The target is mRNA interferase, with the sequence: MSMSLLRRGQIVLVSFDPTVGSEARKTRPAVVVSNNAANSVAARSSQATITVLPVTSNTARVLPFQVLLPTDATGLDRDSKAQAEQVRTISVTRVIRPVGWVPAELMGAIDEALRVHLSL

The starting nanobody, numbered sequentially rather than by an antibody scheme, is: EVQLVESGGRLVRTGGSLRLSCAASGYTSNTGFSGWFRQAPGKEREVVAAIFIRGSYTWYADSVKGRFTISRDNAKNTVYLQMNSLKPEDTAVYYCARKQRPVGNFLDSEEYDYWGQGTQVTVSS

A model of the two together, with the target as the first chain:
């Protein structure tokens, strides 16, 4: 498992650092949600982008456009949540390493979180 | 409008097995979660197992992992809890519940929309 394979449902560690400012670098897990045709292009080109949902371990409240991601199923260090309201495009060069996967059987919940947030 | 009816709870010996059923009637979403919860006397209700209906993802509490299996039969609109290697600590009223929306926290009982009346499981020493 090299970084050359990016697939929908993969959890990757991503640098969300601002390009300016004095803040320490911030890295967080994220769920890849771009389609696999686009992901295949991004795996081969440093000029490409992918679309991700940031993940946080702050699960005190899981909102209607967020999805709980249990630690046992995902490769995350602790129970976490995917945040569809923070969906964003990132340069593929911001991907640091693989972390794990959202179980394929749970990706329907991620899909619904995006539909809720985006009114689709 | 949605009604959930549990069945199958009874007295069994330690080490025994039991299958609970939860039949749904009325309209139910083809997505979301079905869950089994339990409440022992003097304790708070706790989540035991959950299944994501559309994707068949299953989740289990640590205390039952490896012993209990949640499953469903879509044609019968019924969810099951197979309980093996039962222990006295499993004694509780078991409730099935349905969370219609797949988003949010499927481990949080307050996010479940419909509840059954409960079925008593008693595990004797």
């Amino acid at each position: 498992m090299s970084m050359s394979l990016l697939r929908r449902g993969q959890i990757v560690l991503v640098s969300f650092d601002p390009t300016v400012g004095s803040e320490a670098r911030k890295t967080r897990p994220a769920v890849v949600v771009s389609n696999n045709a686009a992901n295949s292009v991004a795996a081969r080109s440093s000029q490409a982008t992918i679309t991700v949902l940031p993940v946080t371990s702050n699960t005190a409240r899981v909102l209607p456009f967020q999805v709980l991601l249990p630690t046992d199923a995902t490769g995350l260090d602790r129970d976490s949540k995917a945040q569809a309201e923070q969906v964003r495009t990132i340069s593929v060069t911001r991907v640091i390493r693989p972390v794990g996967w959202v179980p394929a059987e749970l990706m329907g919940a991620i899909d619904e979180a995006l539909r809720v947030h985006l009114s689709l | 409008e949605v009604q959930l009816v549990e069945s199958g709870g009874r007295l069994v010996r330690t080490g025994g097995s039991l299958r609970l059923s939860c039949a749904a009637s009325g309209y139910t979403s083809n997505t979301g979660f079905s869950g089994w919860f339990r409440q022992a006397p003097g304790k708070e209700r706790e989540v035991v197992a959950a299944i994501f209906i559309r994707g068949s993802y299953t989740w289990y509490a640590d205390s039952v992992k490896g012993r209990f299996t949640i499953s469903r039969d879509n044609a019968k609109n019924t969810v099951y809890l197979q309980m093996n290697s039962l222990k006295p600590e499993d004694t509780a009223v078991y409730y099935c519940a349905r969370k219609q929306r797949p988003v949010g926290n499927f481990l949080d009982s307050e996010e479940y929309d419909y509840w059954g009346q409960g079925t008593q499981v008693t595990v004797s020493s």

All structures and binding effects described here are predicted by computation, and none is measured experimentally.

## Mutant 1: position 55

Changing G to L at position 55, in CDR2, makes the modelled interaction much weaker. G55 only grazes target E105, yet with leucine the nanobody cannot be placed reliably. The loop may need glycine's small size or backbone freedom. The starting design remains the current lead.

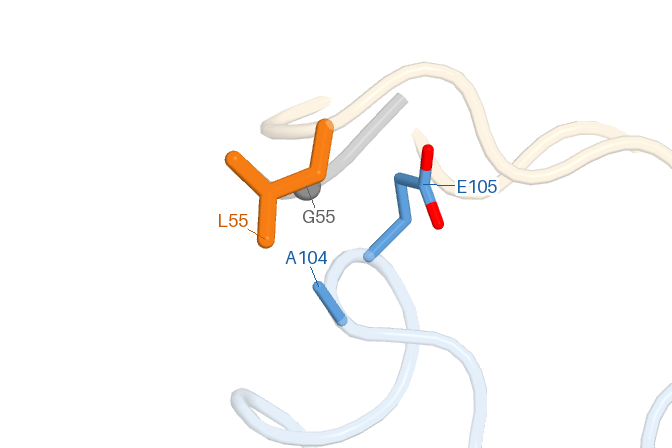
G to L at position 55, with the old residue in gray, the new side chain in orange, and target A104 and E105 in blue. The close-ups each come from a single predicted structure, whose polar contacts are dashed; the text goes by what most predictions agree on, which may be fewer bonds.

## Mutant 2: position 52

With F to I at position 52, in CDR2, predicted affinity is higher, and this mutant becomes the current lead. F52 lies against target E105, L106, G108 and A109, whereas I52 touches only E105. Binder Y57 loses contact with target L106, but binder S56 gains backbone and side-chain hydrogen bonds to target E105. The smaller residue may let CDR2 settle into a better hydrogen-bonding position on this helix.

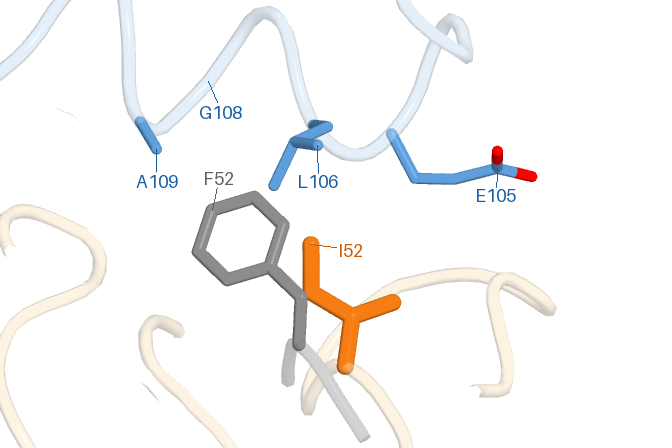
F to I at position 52, beside target E105, L106, G108 and A109.

## Mutant 3: position 106

The CDR3 mutation F to L at position 106 is computed to be strongly unfavorable and is dropped. F106 rests on target L68 and P70, while the mutant has no dependable binding geometry. Leucine is also hydrophobic, so the ring's size and flat shape probably matter.

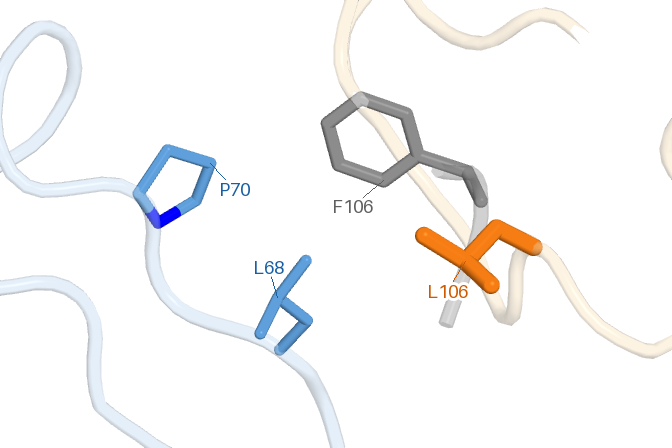
F to L at position 106, with target L68 and P70.

## Mutant 4: position 104

After G to A at position 104, in CDR3, the nanobody is predicted to bind far worse, so glycine stays. G104 forms backbone-to-backbone hydrogen bonds with target strand residues Q66 and L68. Alanine leaves the complex uncertain, suggesting that even a methyl group disturbs this close pairing.

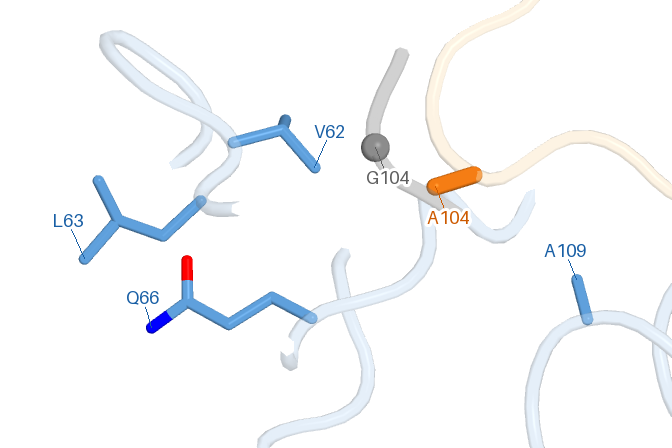
G to A at position 104, among target V62, L63, Q66 and A109.

## Mutant 5: position 102

The modelled interaction gets stronger with P to L at position 102, in CDR3, and the mutation joins I52 in the current lead. P102 contacts target A109 and E112, while L102 covers G108 and A109. Binder F33 and Y57 also gain packing against target L106. Leucine plausibly fills the space over these small helix residues, and removing proline may relax the loop.

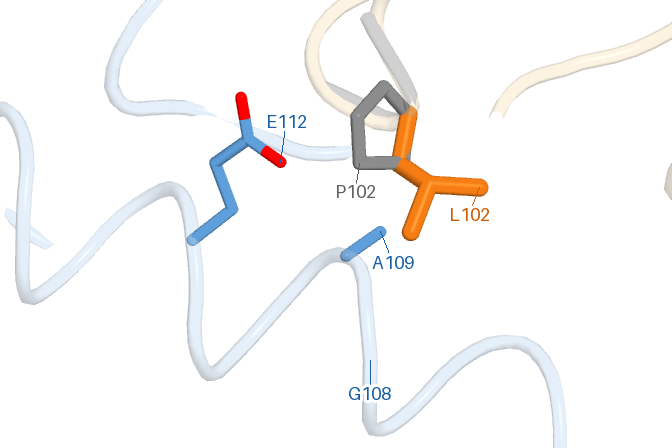
P to L at position 102, near target G108, A109 and E112.

## Mutant 6: position 103

Mutating V to D at position 103, in CDR3, sharply lowers predicted affinity, and the current lead stands. V103 nestles against target P64, E112 and A113, but no trustworthy arrangement emerges with aspartate. Burying a negative charge beside target E112 is a likely cause.

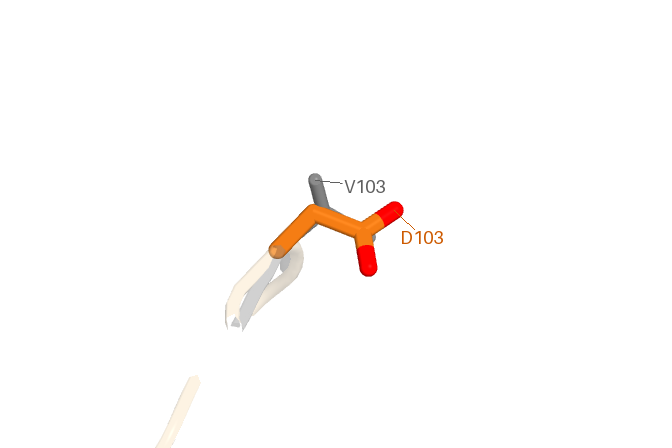
V to D at position 103, with the old binder laid onto the new pose and no target residue close enough to draw.

## Mutant 7: position 101

R to Y at position 101, in CDR3, is computed to be unfavorable and is not kept. R101 brushes target E112, whereas Y101 has no consistent target contact. Losing a positive charge near that glutamate may contribute, although so faint a contact explains little.

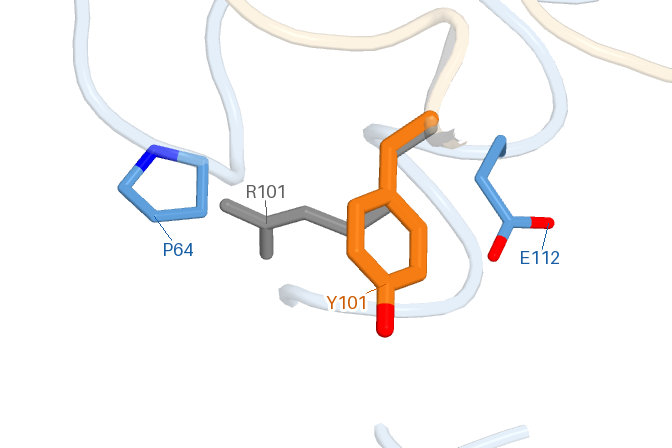
R to Y at position 101, with target P64 and E112.

## Mutant 8: position 105

The mutant carrying N to L at position 105, in CDR3, is predicted to bind much worse and is set aside. N105 sits against target V62 and L68, and with leucine the binding mode becomes unreliable. Despite these hydrophobic neighbors, the loop may depend on asparagine's shape or polar amide.

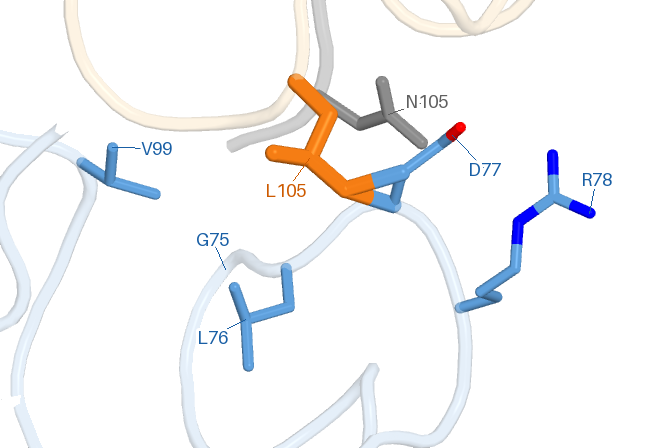
N to L at position 105, with the old binder overlaid on the new pose near target G75, L76, D77, R78 and V99.

## Mutant 9: position 56

Predicted affinity is about the same with S to H at position 56, in CDR2, so the current lead keeps serine. H56 preserves the backbone hydrogen bond to target E105 but lacks serine's side-chain bond, which therefore seems to add little.

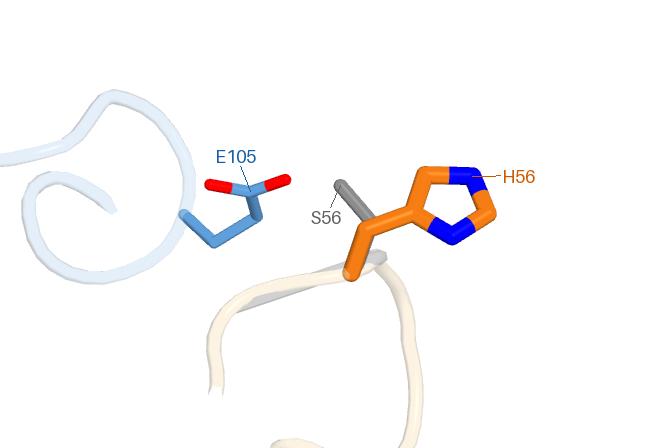
S to H at position 56, beside target E105.

## Mutant 10: position 104

G to W at position 104 greatly weakens the modelled interaction and is discarded. Glycine's backbone pairing with target Q66 and L68 gives way to a poorly defined complex. Together with the alanine result, this suggests that the pairing leaves no room for a side chain.

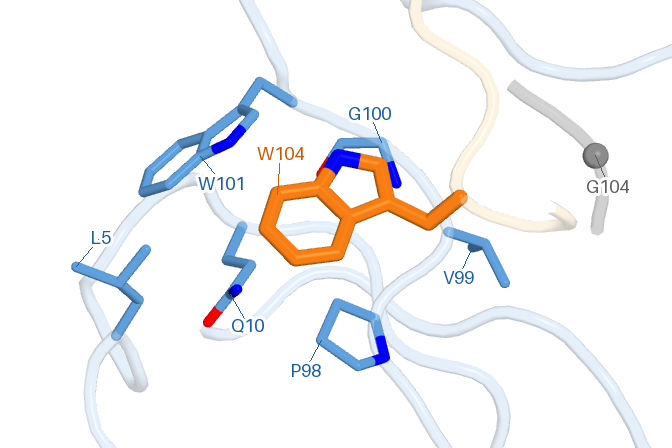
G to W at position 104, with the old binder overlaid on the new pose near target L5, Q10 and P98 to W101.

## Mutant 11: position 106

With F to E at position 106, predicted affinity is far lower, and F106 is retained. The mutant cannot be docked with confidence. A carboxylate is presumably a poor substitute for a ring on the nonpolar surface of target L68 and P70.

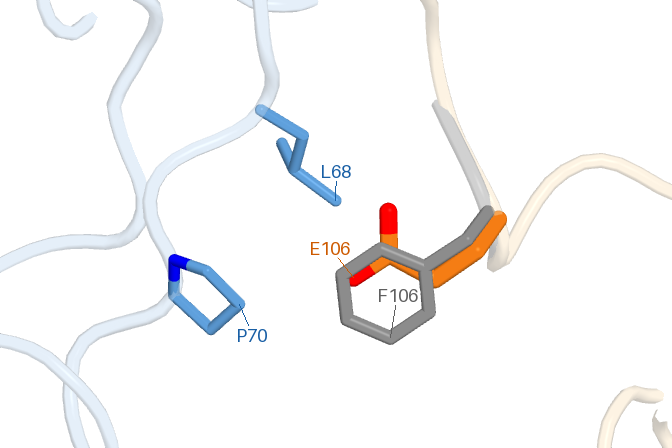
F to E at position 106, with target L68 and P70.

## Mutant 12: position 106

F to V at position 106 is computed to be highly unfavorable, leaving the current lead unchanged. No convincing bound structure results, perhaps because valine is too short to span target L68 and P70. As with leucine, hydrophobicity alone appears insufficient.

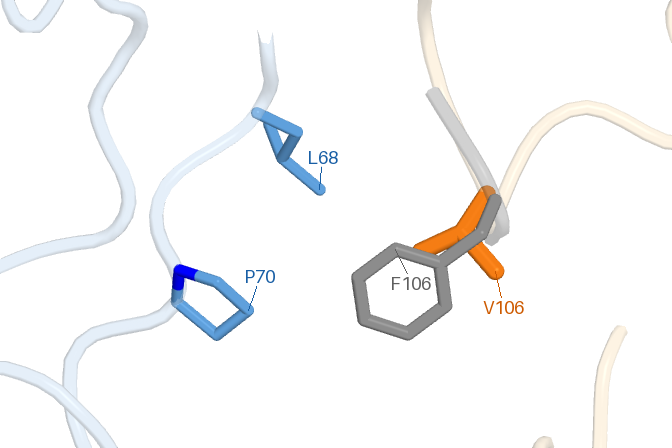
F to V at position 106, beside target L68 and P70.

## Mutant 13: position 111

Changing E to D at position 111, in CDR3, leaves the modelled interaction essentially unchanged, and the mutation is not adopted. E111 only skims target V62, and the shorter D111 makes no persistent contact. The charge is conserved, and there seems to be little packing to lose.

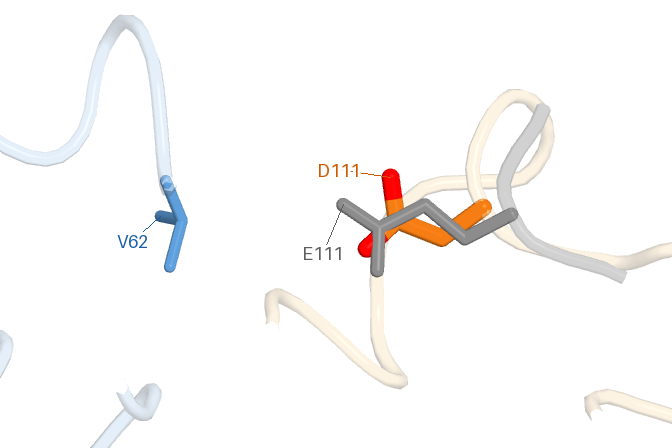
E to D at position 111, near target V62.

## Mutant 14: position 103

V to S at position 103 is computed to be favorable and enters the current lead alongside I52 and L102. Serine keeps valine's packing against target E112 and A113, and replaces packing against target P64 with a hydrogen bond to its backbone. Binder R101 now rests on target P64, and the backbone of binder L102 bonds to target E112. A small, neutral hydroxyl apparently supplies a polar partner without aspartate's charge penalty.

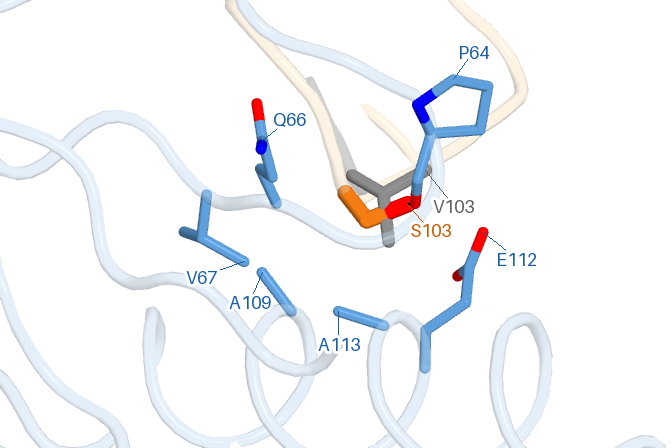
V to S at position 103, among target P64, Q66, V67, A109, E112 and A113.

## Mutant 15: position 56

With S to K at position 56, the nanobody is predicted to bind about as well as the current lead, which stays in place. Both residues hydrogen-bond to target E105 through their backbone. Lysine adds no salt bridge, consistent with the side chain mattering little here.

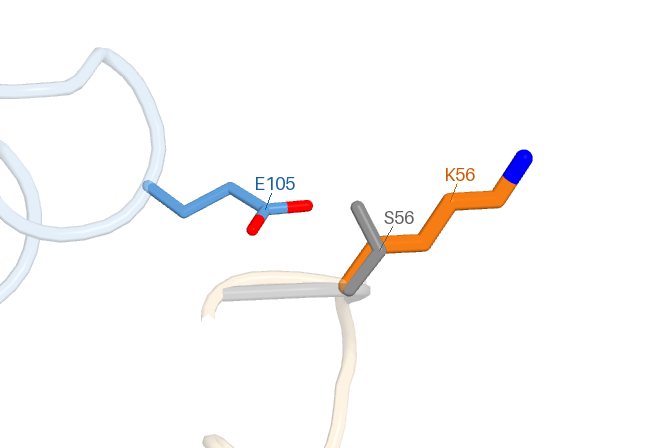
S to K at position 56, with target E105.

## Mutant 16: position 103

Predicted affinity is lower after S to G at position 103, so serine is kept. Glycine gives up the hydrogen bond to target P64 and the packing against target E112 and A113. Its backbone bonds to target E112, and binder R101 bonds to the backbone of target P64, but these gains apparently do not make up for the missing side chain.

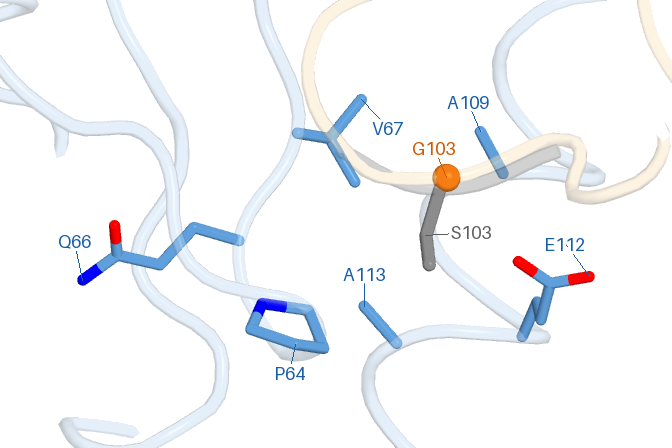
S to G at position 103, among target P64, Q66, V67, A109, E112 and A113.

## Mutant 17: position 105

N to M at position 105 makes the modelled interaction far weaker and is not carried forward. Methionine still touches target V62 and L68, and binder S103 gains a backbone hydrogen bond to target E112. However, binder F33 loses contact with target L106, and binder Y57 with target P103. The larger side chain may shift the nanobody, loosening CDR1 and CDR2.

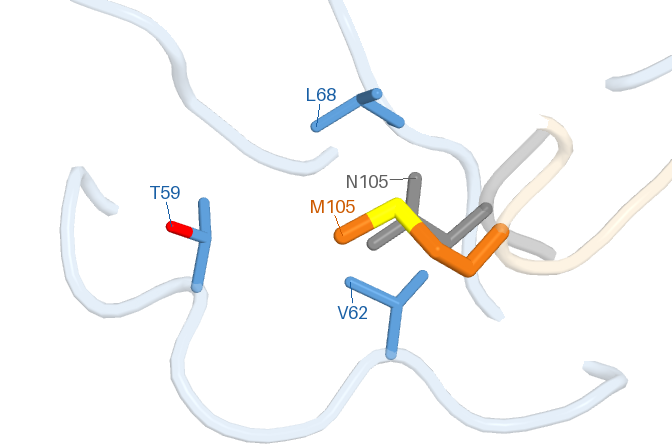
N to M at position 105, near target T59, V62 and L68.

## Mutant 18: position 54

The CDR2 mutation R to N at position 54 is computed to be roughly neutral, and the current lead keeps arginine. R54 scarcely reaches target E105 and N54 holds no stable contact, suggesting a peripheral position.

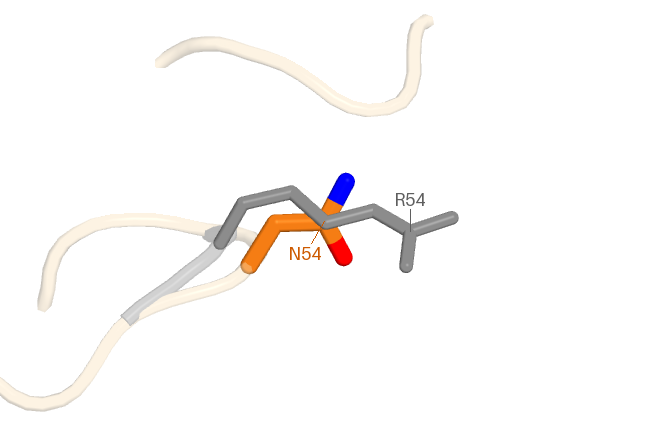
R to N at position 54, with no target residue close enough to draw.

## What the predictions favor

The best design combines F to I at position 52, P to L at position 102 and V to S at position 103. It is predicted to bind far better than the starting design, with a confidently modelled interface.

Its sequence is: EVQLVESGGRLVRTGGSLRLSCAASGYTSNTGFSGWFRQAPGKEREVVAAIIIRGSYTWYADSVKGRFTISRDNAKNTVYLQMNSLKPEDTAVYYCARKQRLSGNFLDSEEYDYWGQGTQVTVSS

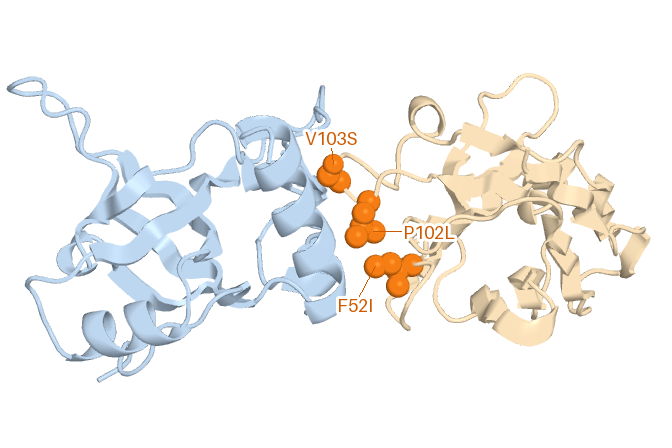
The final complex, with the target in pale blue, the binder in pale orange, and side chains that differ from the start as orange spheres.

The predictions favor a CDR3 that pairs its backbone with target Q66 and L68. On the binder, this calls for glycine at 104, compact polar asparagine at 105 and phenylalanine at 106 to cover target L68 and P70. Serine at 103 suits the backbone of target P64, and leucine at 102 suits the helix surface at target G108 and A109. Arginine is preferred to tyrosine at binder position 101.

In CDR2, the models favor isoleucine over phenylalanine at 52, glycine at 55, and a backbone hydrogen bond from 56 to target E105. Binder F33, Y57, W59 and L107 add packing, and binder K65 forms a salt bridge with target D72, although no mutant tests these residues.

Binder positions 54, 56 and 111 tolerate the mutations tried. The predictions argue most strongly against added bulk at 55 or 104, a negative charge at 103, larger hydrophobic residues at 105, and loss of the aromatic ring at 106.